Scientist: The target is a putative bacterial ThiS family domain protein, with this sequence: MTPSGGLAMNIVLSGVLQKYAQYQREHSLAAETVQEAIQLLVGRFPAMGNVLLDSAGHPRKVHRMFLNGHQISPEQVGQCVKQEDRLEILTAIAGG

The starting design is an 88-residue minibinder: VEVLLKMKNLKEYIEGLYRELERQLEFFRETGDVEEGKVMLKQYRELLEDIAKVLEIRKDKEAMIAYIAFLGLYMSFAEEVEEEEKKQ

This is the structural model for those sequences.
């Protein structure tokens, strides 16, 4: 059986989001898509659900996501990830 | 709270929160979205309460100074959200 760590990607949380993940900034998760990574994070920290997601289960617009430094939109959360990927979730970056 | 007591760079964390809240206020001014403003205010209030409890235990003067600035900005944001709600 393949070790679970073989598919680990990282979510990095900023600011207020850390409070709802026990003040931990970096989280290693075994996921295949951005959406799965977010769902796993919320499963690990249920309080994150109301903070990070709206009632439809989509990331709130005040949060910006960067996959390996490239901004992604809420419509792109089905995007695949792989081991070593880094998803940064940043709060309150002005939309310009 | 217990992880926050052990955080080595509490001052820097709070200073980051201050900058984040500045951006929240700017985002609110651009959108006028009172409902999201209230959601964010609740989250920052809860965070401020956690930090305040930690600072009663952890005698970190630099973090206390940063906390006071953060609280001041929070109060300004809360006032702007209330003012916008009254206009709508």
């Amino acid at each position: 059986m393949t070790p679970s760590g073989g598919l680990a990607m990282n979510i990095v949380l900023s600011g207020v989001l850390q409070k709802y993940a026990q003040y931990q900034r970096e989280h290693s998760l075994a996921a295949e898509t951005v959406q799965e990574a977010i769902q796993l994070l919320v499963g690990r920290f249920p309080a994150m659900g109301n903070v990070l997601l709206d009632s439809a289960g989509h990331p709130r617009k005040v949060h910006r996501m960067f996959l390996n430094g490239h901004q992604i939109s809420p419509e792109q959360v089905g995007q695949c990830v792989k081991q070593e990927d880094r998803l940064e979730i940043l709060t309150a970056i002005a939309g310009g | 709270v217990e992880v926050l007591l052990k955080m080595k760079n509490l001052k820097e964390y709070i200073e980051g929160l201050y900058r984040e809240l500045e951006r929240q206020l700017e985002f609110f001014r651009e959108t006028g979205d009172v409902e999201e403003g209230k959601v964010m205010l609740k989250q920052y209030r809860e965070l401020l309460e956690d930090i305040a409890k930690v600072l009663e235990i952890r005698k970190d003067k630099e973090a206390m100074i940063a906390y006071i600035a953060f609280l001041g900005l929070y109060m300004s944001f809360a006032e702007e959200v209330e003012e916008e709600e009254k206009k709508q």

How does it sit?

Colleague: The structures, like every gain, loss or tie we discuss, are computed estimates rather than measurements. The binder's first helix rests against target Tyr23. Its second runs along target loops at Gly15, Val62, Thr91 and Ala92. Its third covers the target's helical residues Val16, Lys19, Tyr20 and Val51, and forms salt bridges to Lys19 and Arg60.

Scientist: Each round builds on the best design so far. What does the binder swap Gln43Arg do?

Colleague: The modelled interaction gets weaker. Gln43, on the third helix, lies against target Tyr20 and Val51. A long, charged arginine may suit that largely nonpolar patch poorly, but the variant has no reliable placement to confirm this.

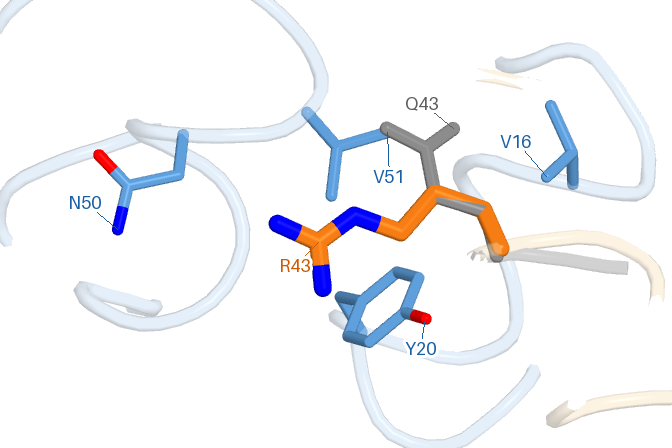
Gln43Arg beside target Tyr20 and Val51, with the old side chain gray, the new one orange and target residues blue. In every panel, a dashed line is a polar contact in that particular model; only those that persist from model to model count as bonds in the text.

Scientist: What about Phe27His?

Colleague: That makes the modelled interaction much weaker. Phe27, on the second helix, leans on target Val62. Histidine is smaller and more polar, so it probably covers valine less well, though its position is uncertain.

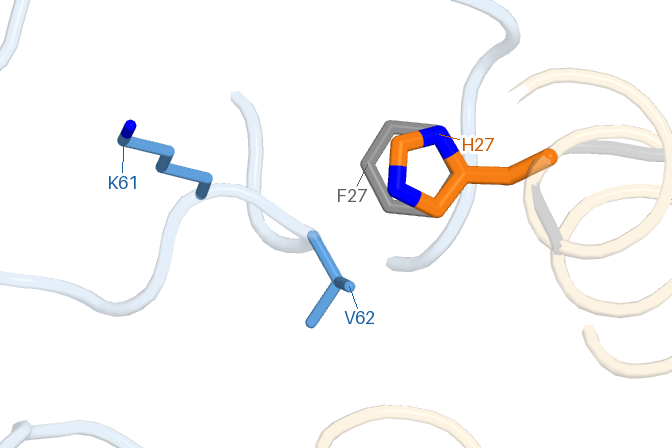
Phe27His overlaid on the earlier pose, near target Lys61 and Val62.

Scientist: And Phe27Ile?

Colleague: Weaker in the model too, though less severely, and again without a trustworthy pose. Isoleucine preserves the hydrophobic character that suits target Val62, but may lack the reach of phenylalanine's broad ring.

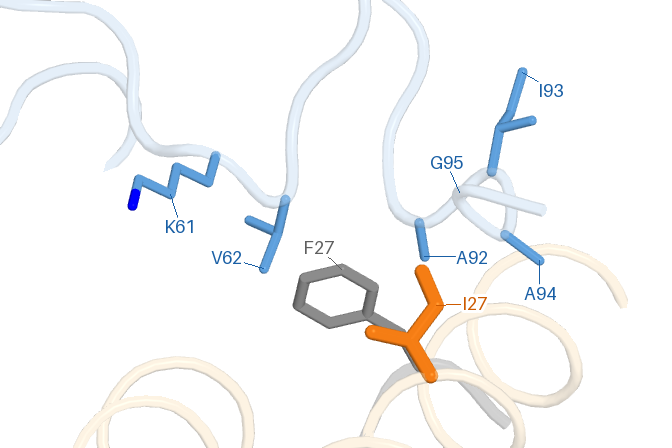
Phe27Ile laid onto the earlier pose, near target Lys61, Val62 and Ile93.

Scientist: How does Glu20Ile fare?

Colleague: The predicted interaction weakens sharply. Glu20, on the second helix, touches target Gly15 and Thr91 and hydrogen-bonds to the backbone of Val16. Isoleucine's side chain cannot make that bond, a plausible cause, although the variant cannot be placed with confidence.

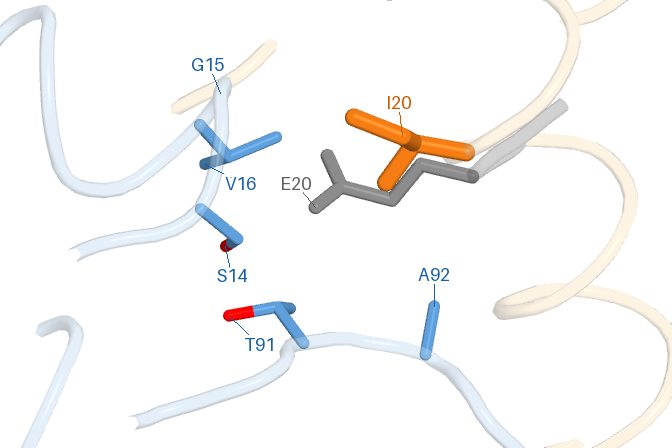
Glu20Ile with target Gly15, Val16 and Thr91.

Scientist: What happens with Gln43Ala?

Colleague: The modelled interaction gets much stronger, making this the best design so far. Alanine still touches target Tyr20 and Val51, and binder Met40 now reaches Val51 too. A compact, nonpolar side chain probably lets the helix settle in without burying a polar group.

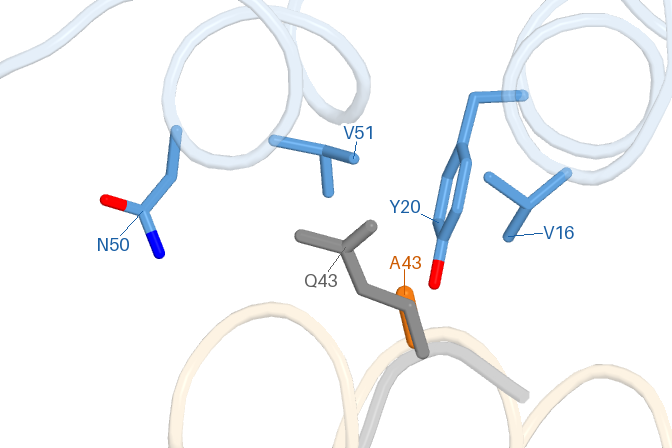
Gln43Ala with target Val16, Tyr20 and Val51.

Scientist: With Ala43 carried forward, what does Asp50Trp do?

Colleague: It greatly weakens the modelled interaction. Asp50, on the third helix, makes a salt bridge with target Lys19 and a hydrogen bond to Tyr23, whereas tryptophan only grazes them. New contacts, including a salt bridge from binder Glu46 to that lysine, apparently cannot compensate.

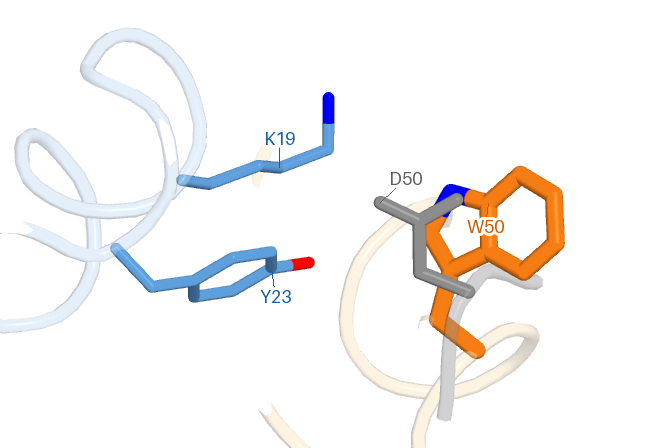
Asp50Trp beside target Lys19 and Tyr23.

Scientist: And Arg23Ser?

Colleague: Predicted strength is about the same, so the swap is not kept. On the second helix, Arg23 touches target Ala92 and Ile93, while serine keeps only Ala92. Gains nearby, including a hydrogen bond from binder Glu20 to target Thr91, may offset the loss.

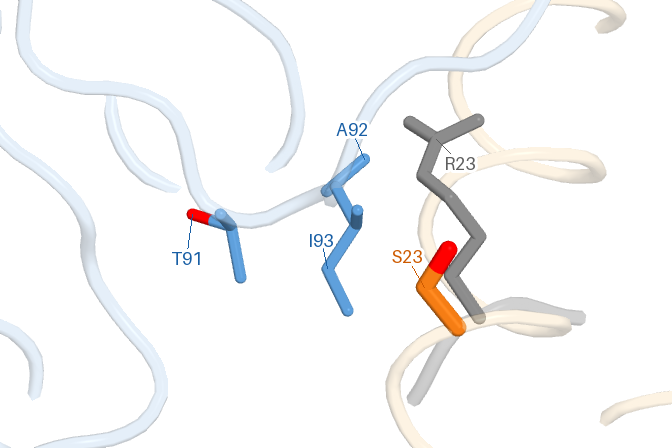
Arg23Ser beside target Thr91, Ala92 and Ile93.

Scientist: What comes of Leu4Met/Leu47Tyr?

Colleague: A weaker modelled interaction. On the first helix, Met4 meets target Tyr23 as leucine does. On the third, Tyr47 retains contact with target Val16, Lys19 and Tyr23 and adds a hydrogen bond to the Gly15 backbone. However, binder Tyr13 loses its own bond there, along with its contacts to target Gly15 and Tyr23. The new ring may displace it, though neither swap is tested alone.

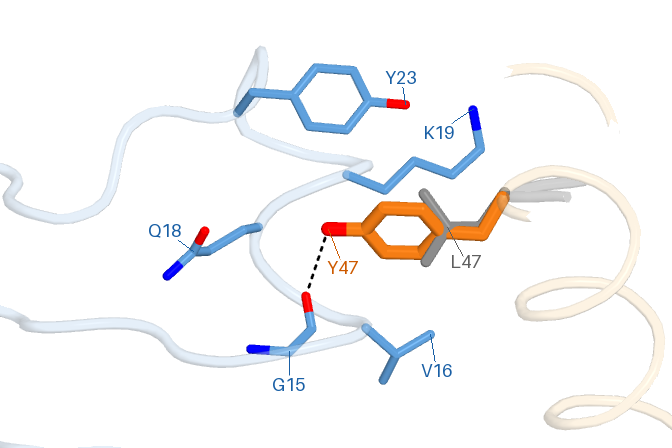
Leu47Tyr among target Gly15, Val16, Lys19 and Tyr23.

Scientist: How about Phe27Ile/Ala43Val?

Colleague: The modelled interaction gets far weaker. Phe27 touches target Lys61 and Val62 in the best design so far, but isoleucine reaches only Val62. Val43 stays against target Tyr20 and Val51, while binder Met40 loses Val51. The branched valine may prop the helix away, but either swap could contribute.

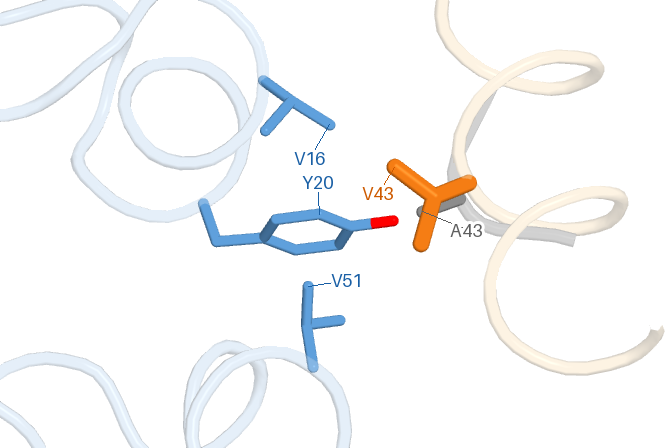
Ala43Val with target Val16, Tyr20 and Val51.

Scientist: And Arg23Glu/Val39Glu?

Colleague: Predicted binding is much weaker. Before the swaps, Arg23 lies against target Ala92 and Ile93, and Val39, on the third helix, against target Asn50 and Arg60. Partly burying negative charges there could be costly, but with no dependable pose and two swaps together, the cause stays open.

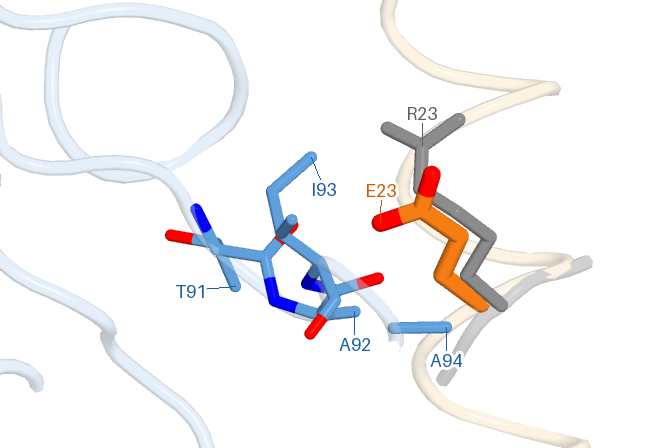
Arg23Glu superimposed on the earlier pose, near target Ala92 and Ile93.

Scientist: What does Glu36Val do?

Colleague: It leaves the modelled interaction essentially unchanged. Glu36, on the third helix, forms a salt bridge with target Arg60, while valine just brushes Arg60 and Val62. The bridge seems dispensable, perhaps because water competes for both charges.

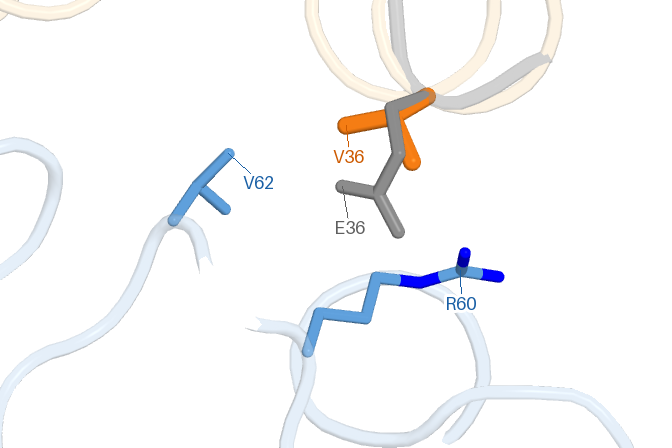
Glu36Val near target Arg60 and Val62.

Scientist: And next door, Glu35Asp?

Colleague: Predicted strength holds about level. Glu35 also pairs with target Arg60, and the shorter aspartate makes no lasting target contact. Either bridge appears expendable on its own. Neither swap is carried forward.

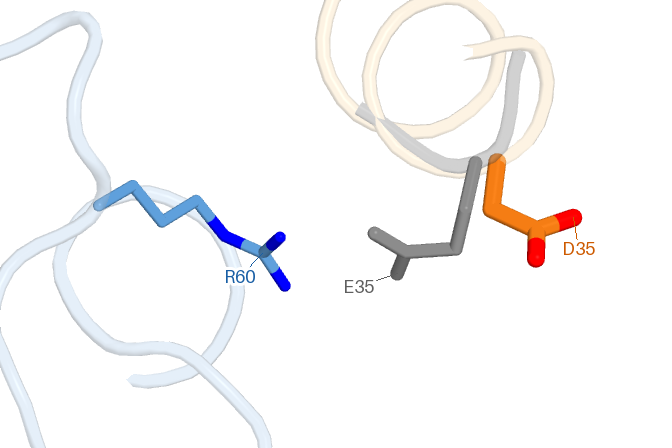
Glu35Asp near target Arg60.

Scientist: What happens with Ala43Trp?

Colleague: The modelled interaction weakens. Tryptophan keeps target Tyr20 and Val51 and extends to Val16, Arg60, Val62 and His63. Yet binder Val39 loses target Arg60, and binder Met40 shifts from target Val51 to Val62. The ring seems to gain its contacts at its neighbors' expense.

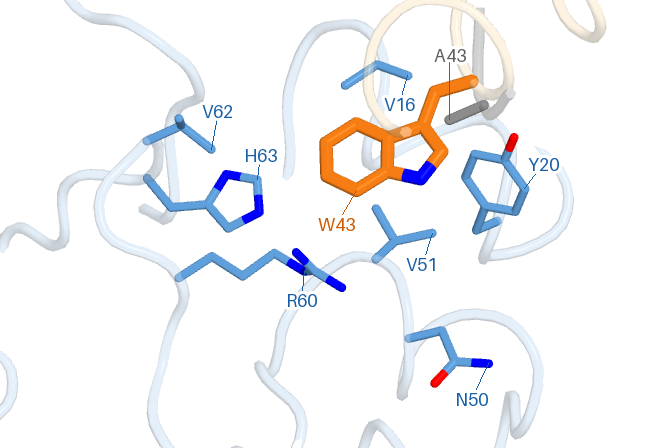
Ala43Trp among target Tyr20, Val51, Arg60, Val62 and His63.

Scientist: How does the round with Arg23Ser/Leu47Val go?

Colleague: The modelled interaction gets stronger, and both swaps enter the best design so far. Ser23 keeps target Ala92 but loses Ile93, and Val47 keeps target Lys19 but loses Val16 and Tyr23. Meanwhile, binder Leu17 and Asp50 settle against target Val16 and Tyr23, respectively. Since Arg23Ser alone is neutral, the smaller valine may be making room for them, though it could depend on the serine.

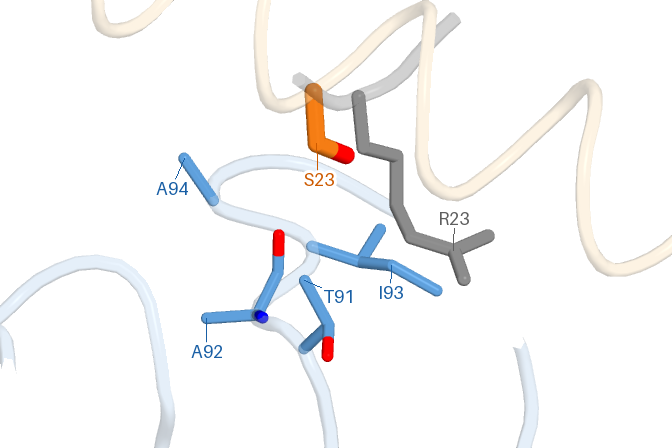
Arg23Ser alongside target Thr91, Ala92, Ile93 and Ala94.

Scientist: From there, what about Val47Lys?

Colleague: A large weakening of the predicted interaction follows. Val47 sits against target Lys19, so lysine would probably bring two positive charges together. That remains an inference, because the variant's placement is unreliable.

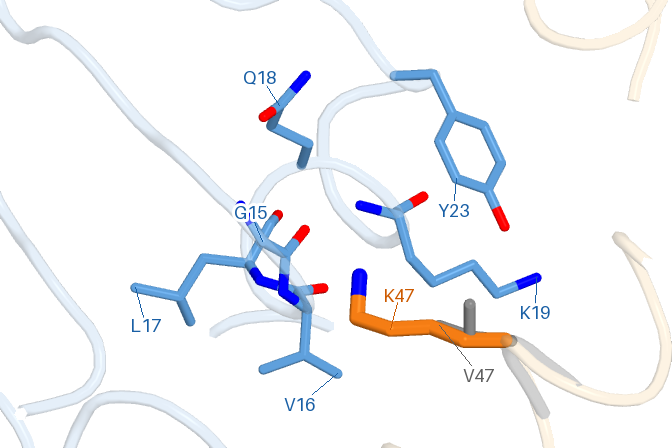
Val47Lys overlaid on the earlier pose, near target Val16, Lys19 and Tyr23.

Scientist: And Val3Asn?

Colleague: There is no real change in modelled strength, so Val3 stays. This first-helix position trades contact with target Tyr23 for a hydrogen bond to the backbone of target Gln22, apparently an even exchange.

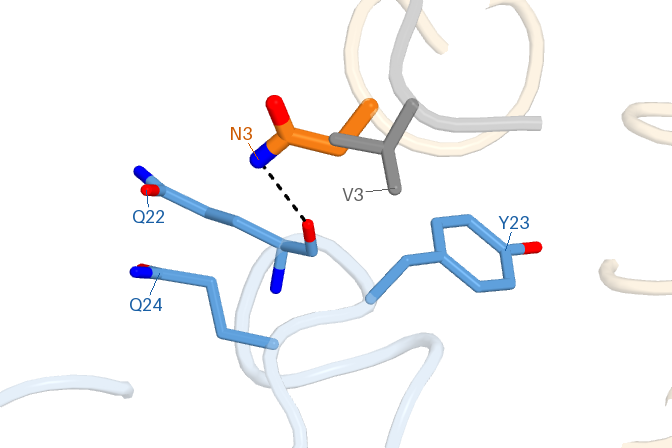
Val3Asn beside target Gln22, Tyr23 and Gln24.

Scientist: What does Glu20Met do?

Colleague: It weakens the modelled interaction. Methionine touches target Ser14, Gly15 and Thr91 but loses the hydrogen bond to the Val16 backbone, and binder Gln24 comes off target Val62. As with isoleucine, nonpolar bulk seems a poor substitute for glutamate's hydrogen bond.

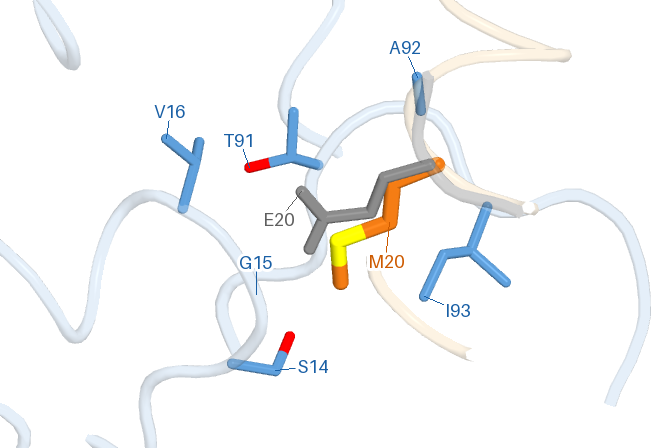
Glu20Met with target Ser14, Gly15, Val16 and Thr91.

Scientist: And Val1Ser?

Colleague: The modelled interaction strengthens, and the swap is kept. In the loop at the binder's N-terminus, valine has no persistent target contact, whereas serine rests against target Tyr23. A small polar residue may let the chain end tuck closer, though that contact is only a partial explanation.

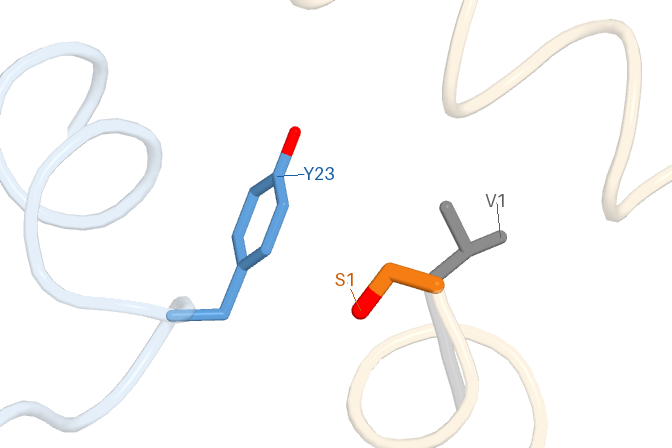
Val1Ser beside target Tyr23.

Scientist: Which design is best overall?

Colleague: The one carrying Val1Ser/Arg23Ser/Gln43Ala/Leu47Val, whose modelled interaction is far stronger than the starting design's, with a confidently predicted interface. Its sequence is: SEVLLKMKNLKEYIEGLYRELESQLEFFRETGDVEEGKVMLKAYREVLEDIAKVLEIRKDKEAMIAYIAFLGLYMSFAEEVEEEEKKQ

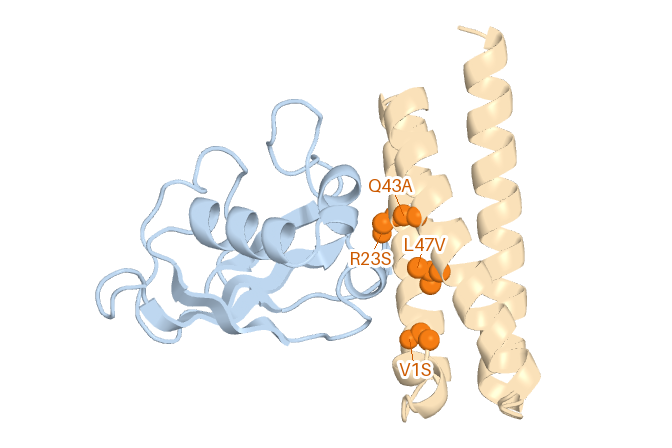
The whole final complex, with the target pale blue, the binder pale orange and side chains that differ from the start as orange spheres.

Scientist: So what does this target want from a binder?

Colleague: The predictions favor two acidic anchors on the binder: Glu20, bonding to the backbone of target Val16, and Asp50, engaging target Lys19 and Tyr23. They also favor a nonpolar aromatic ring, Phe27, over target Lys61 and Val62.

Along the third helix, compact nonpolar side chains do best, with Ala43 facing target Tyr20 and Val51, and Val47, tested together with Ser23, beside target Lys19. These probably leave room for binder Met40 and Leu17 to join in. Serine is preferred to valine at position 1, by target Tyr23, while binder positions 3, 23, 35 and 36 tolerate the single swaps tried.

The predictions argue against hydrophobic replacements for the acidic anchors, histidine or isoleucine at 27, positive charge at 43 or 47, and glutamates at 23 and 39 together. Large rings at 43 or 47 also call for caution, because a side chain that touches more of the target can cost its neighbors their contacts.